The starting design is a 75-residue helical minibinder directed at a nuclear transport factor 2 family protein from Bacteroidota.

Target sequence: MATNTHLLKKISEEFAKGNLEFSRDYLADDVKWSILGNDTIIGKEQVLEVSKMLQLQSFPVITIKNVVSEGDFVIVESTGEAKTKNGKPYNQTYCDVFWFNNENLQEITTYLDTVLIKEALADS

Starting design: ESALERFKRLAREYERRHGVDLSEAIRAAEEFARTGDFGKYLSVIRILAKQPKPDEEDREAIFEIAQALRDYIFN

Structure prediction before any mutation:
Amino acid sequence: MATNTHLLKKISEEFAKGNLEFSRDYLADDVKWSILGNDTIIGKEQVLEVSKMLQLQSFPVITIKNVVSEGDFVIVESTGEAKTKNGKPYNQTYCDVFWFNNENLQEITTYLDTVLIKEALADS
Amino acid sequence: ESALERFKRLAREYERRHGVDLSEAIRAAEEFARTGDFGKYLSVIRILAKQPKPDEEDREAIFEIAQALRDYIFN
């Protein structure tokens, strides 16, 4: 079947939450990940490495807000709550677009609010 | 030792251990600290992810370098 909607949503949600143990089995060997239009990260092991490092960097609990699917695409909106070192809230929102080739996660595009990051550093 | 100073010290130690050049990552981290440009932060992470990590101690060292930069924001 070209779409197993439940599975595609599950893979997408688990990746967005940083559950790399579940997600790794579904990453294409040549998967591509673009974050904020920066240089594309290519390759299963590179995507896993960057994802692990980014989780360490943000370490907030990720809450899934909305999941929408159409065909081979899944979009996940999620939130991560943290505080800056000065105790101010840092409440990031993420939008991840996942494209699948059958059940293989082939492309990931991630967006987040960079103004919140600049404000967190300015108050530090 | 500030978080940025710790980042640079750990990066230089990794350079010596593996004969790699992390100058670009160090410059990007400095620019991130000065301007808050998240693209520079991502450049550091991408560069660190590409470094040779032949054993688990090397993987832990790379993650410690990344952690030092995180501590600049959330410490």

The binder meets the target mainly through its third and fourth helices. On helix 3, Phe38 packs against target Leu36, Leu112 and Ile117, while Leu42, Ile45, Leu48 and Ala49 cover a patch formed by target Ile35, Asn38, Val50 and Met53. Binder Arg46 forms a salt bridge with target Asp39. Helix 4 runs past target Glu49, Met53 and Gln57 and ends with Tyr72 at target Lys85 and Phe74 on target Tyr90. From helix 2, Phe32 reaches target Ile117 and Leu121.

All structures and binding outcomes described here are computed, and none has been measured. Each trial modifies the best design so far, called the working design, and is compared with it.

## Trial 1: positions 42, 73 and 74

Together, L42K, I73V and F74N are predicted to bind much worse. Binder Leu42 originally rests on target Ile35 and Asn38, and Phe74 on target Tyr90, while Ile73 only grazes the surface. The variant cannot be placed reliably, so its contacts are unknown. Exchanging two hydrophobic interface residues for polar ones is a plausible cause.

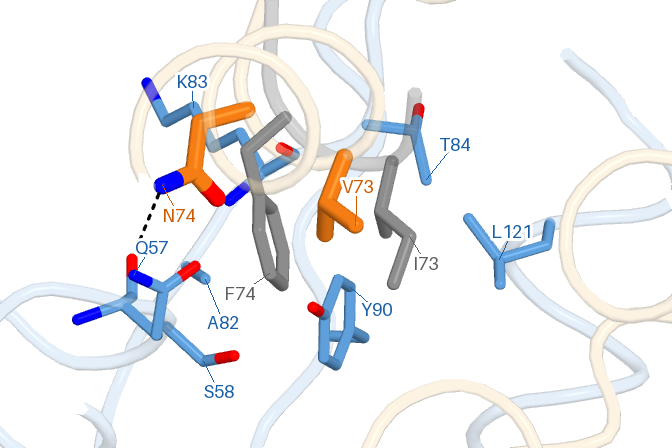
F74N and I73V near target Thr84, Tyr90 and Leu121, with old side chains in gray, new ones in orange and target residues in blue. The close-ups each come from a single predicted structure, whose polar contacts are dashed; the discussion ignores those that don't recur across predictions.

## Trial 2: position 74

With F74Y alone, predicted affinity decreases. The new tyrosine keeps the contact with target Tyr90 and adds target Phe59 and Ala82, so lost packing does not explain the result. Its hydroxyl finds no hydrogen-bond partner and may be costly to bury among these residues.

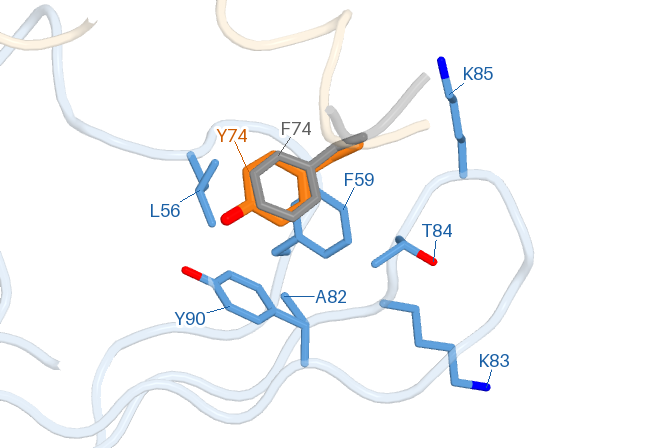
F74Y beside target Phe59, Ala82 and Tyr90.

## Trial 3: positions 28, 46 and 70

The combination of A28N, R46M and R70H comes out ahead in the prediction and becomes the working design. Binder His70 retains the arginine's hydrogen bonds to the backbone of target Leu56 and Gln57 and extends the bonding to target Ser58. Met46 gives up the salt bridge to target Asp39 but still packs there and reaches target Ile41. Position 28 makes no lasting contact with either side chain, and binder Lys53 gains a salt bridge to target Glu49. A closer fit to the target's loops may account for the gain, though no single substitution can be credited.

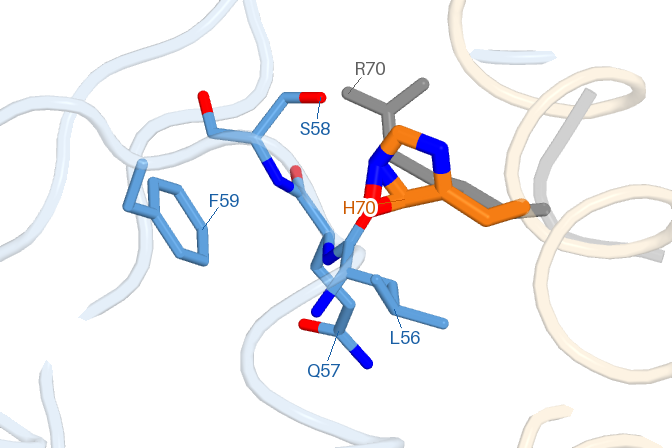
R70H against target Leu56, Gln57 and Ser58.

## Trial 4: positions 59, 63 and 70

R59D, F63W and H70N leave predicted affinity about the same, and the working design stays. Binder position 59 loses its salt bridge to target Glu49, and Asn70 packs on target Gln57 without the histidine's hydrogen bonds. Trp63 keeps target Lys52 and trades Glu49 and Met53 for Leu56. Either these polar contacts contribute little, or new packing by binder Tyr41 and Ile45 on target Leu54 and Val50 offsets their loss.

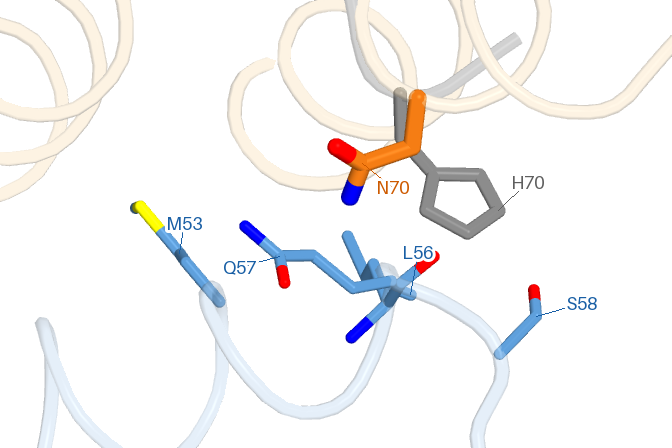
H70N near target Leu56, Gln57 and Ser58.

## Trial 5: positions 42, 49 and 62

The variant carrying L42I, A49T and I62E falls far behind in the prediction. Binder Ile42 adds target Asn38 and Leu54 to its contact with Ile35. Thr49, replacing an alanine that only brushes the target, hydrogen-bonds to target Gln46 and packs on Glu49, Val50 and Met53. However, Glu62 puts a negative charge near target Glu49, where isoleucine lightly touched Met53. That repulsion, or crowding at position 49, may outweigh the added contacts.

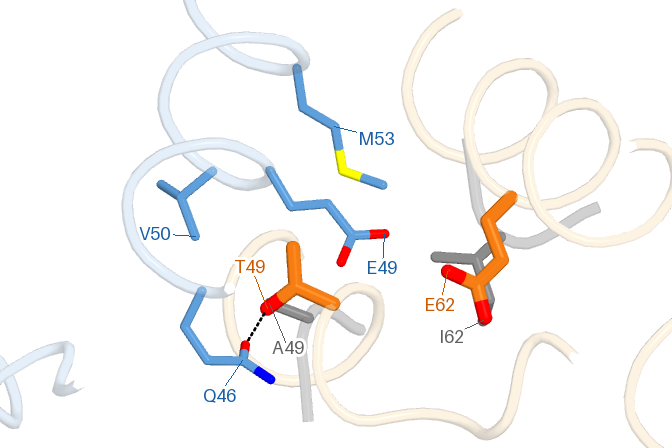
A49T and I62E near target Gln46, Glu49, Val50 and Met53.

## Trial 6: position 63

F63L is predicted to be harmless, with no clear gain, and is not kept. Binder Phe63 spans target Glu49, Lys52 and Met53, whereas leucine reaches only Lys52. The salt bridge from binder Arg59 to target Glu49 also disappears. As in trial 4, this part of helix 4 appears tolerant of change.

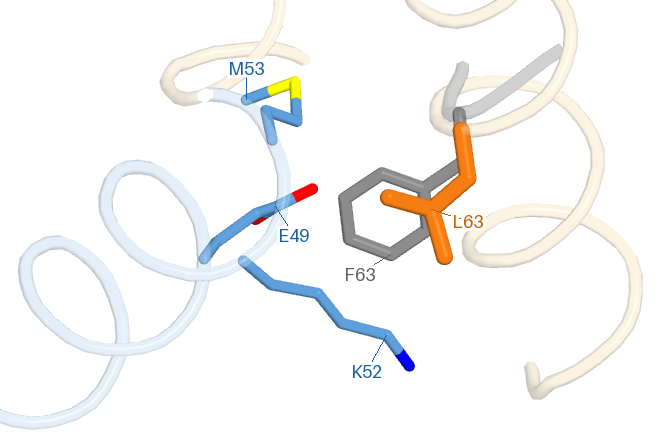
F63L beside target Glu49, Lys52 and Met53.

## Trial 7: positions 74 and 75

Pairing F74Y with N75E is predicted to be harmful. In the working design, Phe74 packs on target Gln57, Ser58, Lys83 and Tyr90. Tyrosine keeps only Tyr90 and picks up Ala82. The terminal Glu75 settles against target Lys85, but without a salt bridge, and binder Tyr72 loses its backbone hydrogen bond to that lysine. The result agrees with the penalty for tyrosine alone in trial 2.

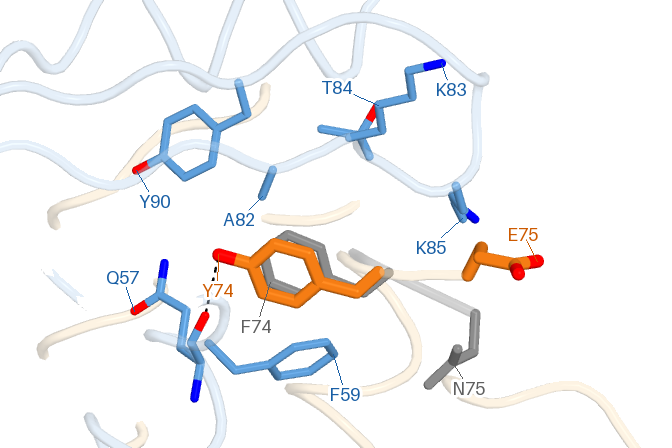
F74Y and N75E near target Ala82, Lys85 and Tyr90.

## Trial 8: position 32

The F32V variant is predicted to bind worse. The binder's phenylalanine covers target Ile117 and Leu121, while valine scarcely reaches Leu121. Binder Phe74 also loses some of its packing. The hydrophobic face of this target helix seems to need a side chain large enough to bridge the distance from helix 2.

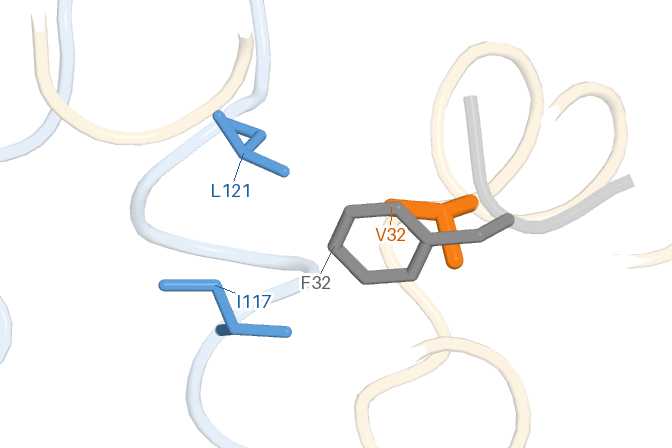
F32V opposite target Ile117 and Leu121.

## Trial 9: position 72

Predicted affinity is essentially unchanged by Y72H, which is not carried forward. Histidine loses the tyrosine's packing on target Lys85 but preserves the backbone hydrogen bond to it. This suggests that the main chain matters more than the ring at this binder position.

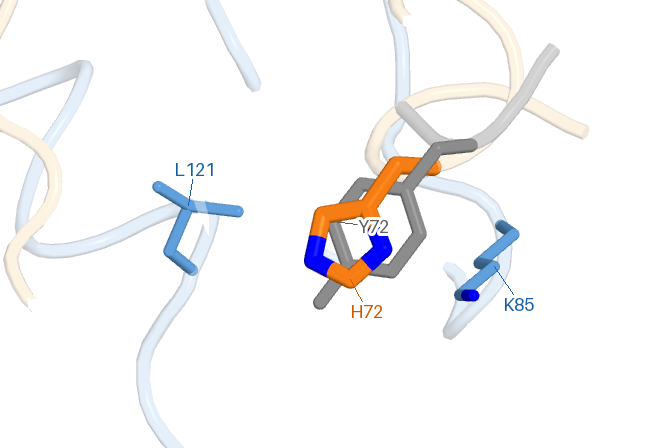
Y72H near target Lys85 and Leu121.

## Trial 10: positions 35, 48 and 74

With T35K, L48I and F74K, predicted affinity decreases sharply. Binder position 35 remains in marginal contact with target Lys118, and position 48 still packs on target Met53. The largest local change is at Lys74, which keeps target Ser58 but loses Gln57, Lys83 and Tyr90. The backbone bond from binder Tyr72 to target Lys85 also breaks. Replacing the ring with a charged chain near target lysines is the likeliest cause, although it is not tested alone.

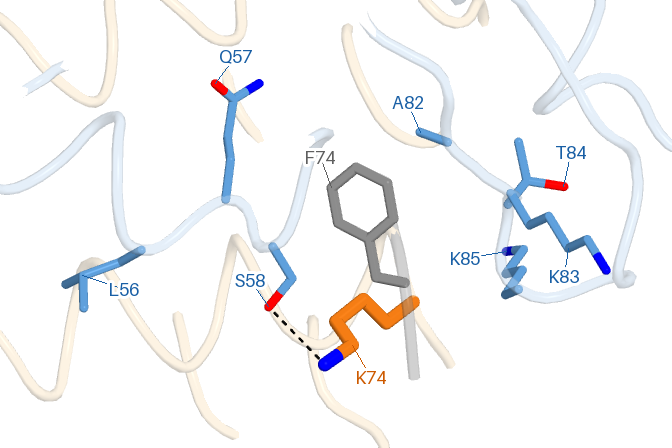
F74K among target Ser58, Lys83 and Lys85.

## Trial 11: position 67

Q67P comes out behind in the prediction. Neither side chain does more than graze the target, at Leu56 before and Gln57 after. Proline cannot donate a helical backbone hydrogen bond, however, and probably distorts helix 4. Consistent with this, binder Ile73 loses its main-chain hydrogen bond to target Lys85, and Tyr72 stops packing there.

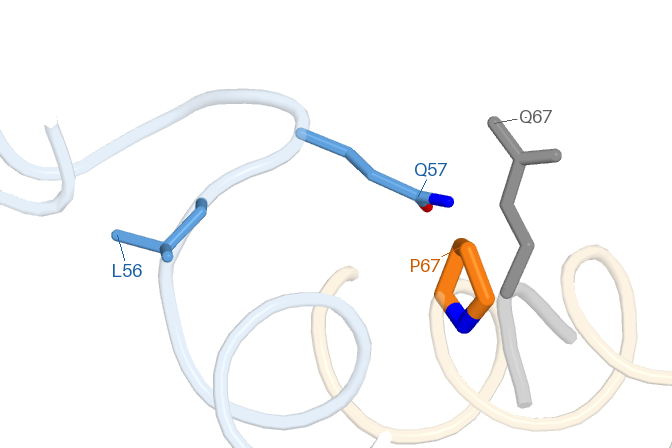
Q67P beside target Leu56 and Gln57.

## Trial 12: positions 7 and 72

F7A with Y72V is predicted to bind better, and both enter the working design. Position 7, on helix 1, has no persistent target contact before or after. Val72 sheds the packing on target Lys85 and keeps the backbone hydrogen bond. Along helix 3, Phe38, Leu42 and Ile45 gain contacts with target Ile35, Asn38 and Val50, respectively, while some others lapse, including that of binder Tyr41 with target Gln57. The benefit may come from a small reseating of the binder, but the two substitutions cannot be separated.

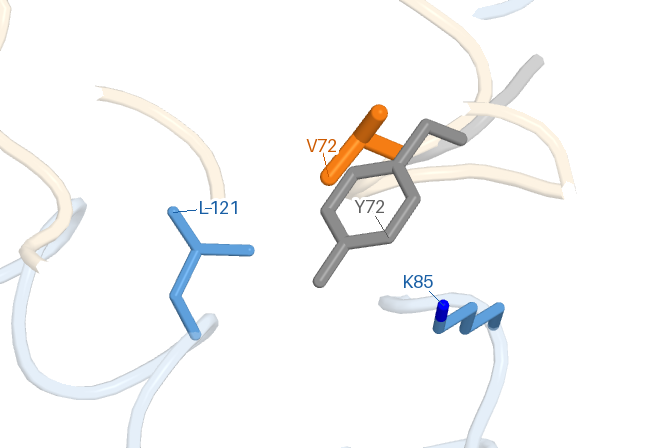
Y72V near target Lys85 and Leu121.

## Trial 13: positions 38 and 73

Combining F38L and I73F is predicted to be very harmful. Binder Leu38 keeps target Leu36, Leu112 and Ile117 and exchanges Ile35 for Thr114. Phe73 retains its backbone bond to target Lys85 and spreads from Leu121 onto Thr84, Tyr90, Ile117 and Ala120. Meanwhile, binder Phe32 loses target Ile117. The new ring may displace that neighbor, or leucine may fill the site at 38 less well. Broader contact alone does not ensure a better prediction.

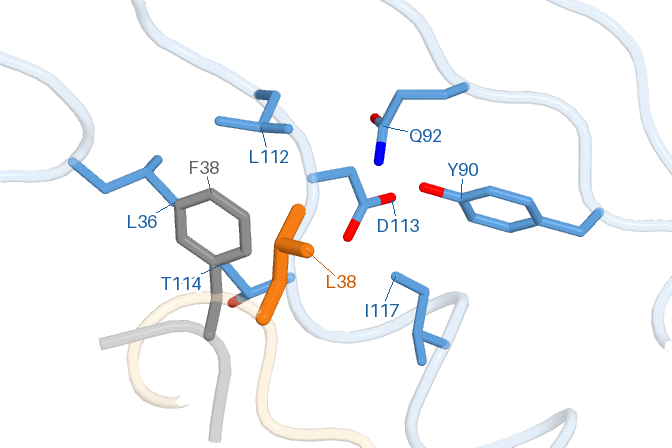
F38L among target Leu36, Leu112, Thr114 and Ile117.

## Trial 14: positions 38 and 71

F38K and D71E together are predicted to bind far worse. Binder position 71 stays at the fringe of target Lys85. Lys38 keeps target Leu112 but abandons Ile35, Leu36 and Ile117 for Tyr90 and Gln92. Binder Phe32 and Ile45 lose their hydrophobic contacts too, and a new salt bridge from binder Lys50 to target Asp39 does not compensate. A charge in this nonpolar site probably unsettles the whole interface.

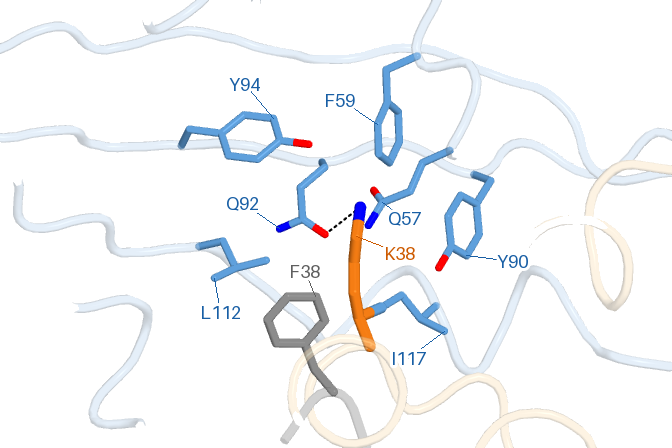
F38K near target Tyr90, Gln92, Leu112 and Ile117.

## Trial 15: position 36

G36E causes a large decrease in predicted affinity. The glycine sits in the loop between binder helices 2 and 3, just touching target Ile117, Lys118 and Leu121. Glutamate lies against target Thr84 instead, and binder Phe32 comes away from target Ile117 and Leu121. The shift suggests that the turn needs glycine's flexibility, or that the original pose has no room for this side chain.

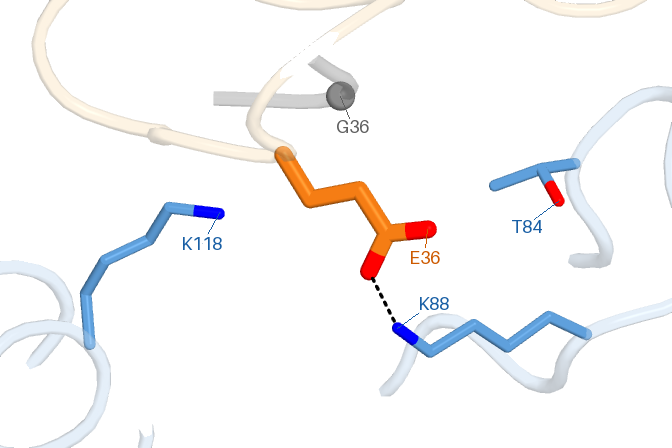
G36E with target Thr84, Lys88 and Lys118, the old binder laid onto the new pose.

## Trial 16: position 41

Y41F is predicted to be helpful and joins the working design. Both rings pack on target Leu54. The tyrosine hydrogen-bonds to target Gln57 in the starting design but no longer does so at this stage, so removing an unpaired hydroxyl from a hydrophobic contact may explain the gain. In addition, binder His70 now bonds to the backbone of target Met53 and packs on Leu54, and binder Gln67 packs on target Gln57.

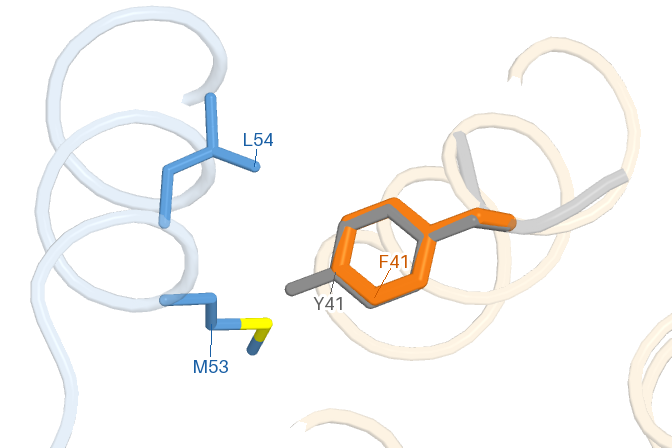
Y41F beside target Met53 and Leu54.

## Trial 17: positions 39 and 49

The prediction puts G39A with A49Y far behind. Binder position 39 only skims target Asn38 in either form. Ala49 fits against target Glu49 and Met53, and tyrosine extends onto Ile41, Gln46 and Val50 as well. At the same time, binder Phe38 loses target Ile35, Ile45 loses target Val50, and the salt bridge from binder Arg59 opens. The bulky ring may wedge helix 3 away, echoing trial 5, though both trials include other substitutions.

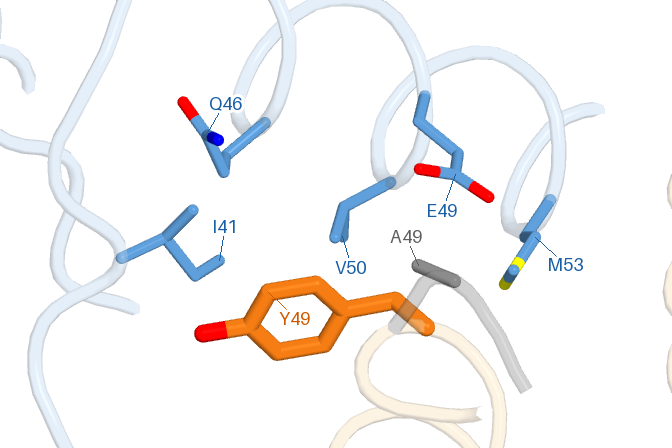
A49Y against target Ile41, Gln46, Glu49, Val50 and Met53.

## Trial 18: positions 42, 73 and 74

With L42F, I73L and F74L, the design is predicted to bind worse. All three preserve their target contacts, with Phe42 adding target Ile41 and Leu73 adding target Tyr90. The losses fall on helix 3, where Phe38, Ile45 and Met46 leave target Leu36, Val50 and Asp39, respectively. The larger residue at 42 may crowd its neighbors, or leucine at 74 may be a poorer fit than the ring.

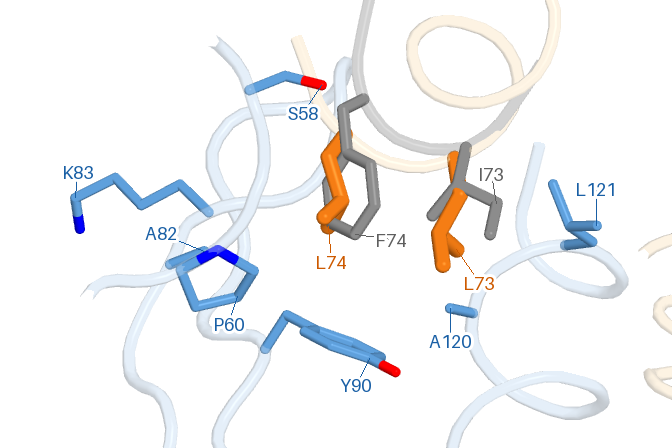
F74L and I73L near target Ser58, Tyr90 and Leu121.

## The final design

The best design overall is that of trial 16, carrying F7A, A28N, Y41F, R46M, R70H and Y72V. It is predicted to bind much better than the starting design, and its interface is modelled with confidence.

Final design: ESALERAKRLAREYERRHGVDLSEAIRNAEEFARTGDFGKFLSVIMILAKQPKPDEEDREAIFEIAQALHDVIFN

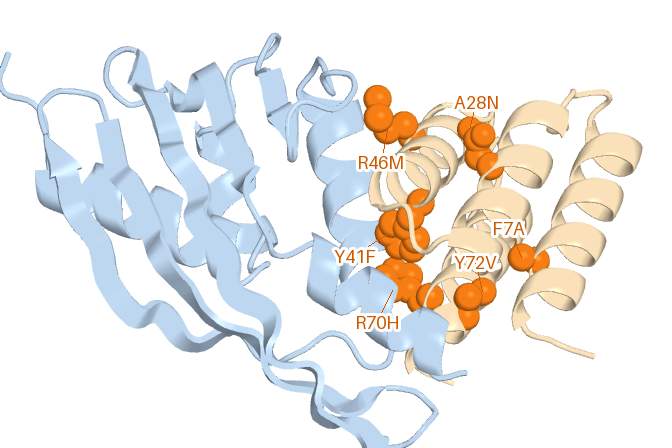
The final complex, with the target in pale blue, the binder in pale orange and side chains that differ from the start as orange spheres.

The predictions favor a largely hydrophobic interface. Phenylalanines suit binder position 32, over target Ile117 and Leu121; position 38, against target Ile35, Leu36, Leu112 and Ile117; position 41, on target Leu54; and position 74, at target Ser58 and Tyr90. Single substitutions support this at 32, 41 and 74, while the evidence at 38 comes from combinations. Aliphatic residues at 42, 45 and 48 complete the contact with target Ile35, Val50 and Met53.

At the edges, the favored design has Met46 on target Asp39 and Ile41, His70 bonded to the target backbone, and the main chain of residues 72 and 73 bonded to target Lys85. Binder positions 59, 63 and 72 tolerate the alternatives tried, and the salt bridge from Arg59 appears dispensable.

The predictions also favor keeping Gly36, a small residue at 49 and a helix 4 free of proline. They argue against shrinking Phe32 and against unpaired hydroxyls at 41 or 74. Less directly, they discourage charges at 38, 42 or 74, an acid at 62 near target Glu49, and added bulk that gains contacts while unseating neighboring side chains.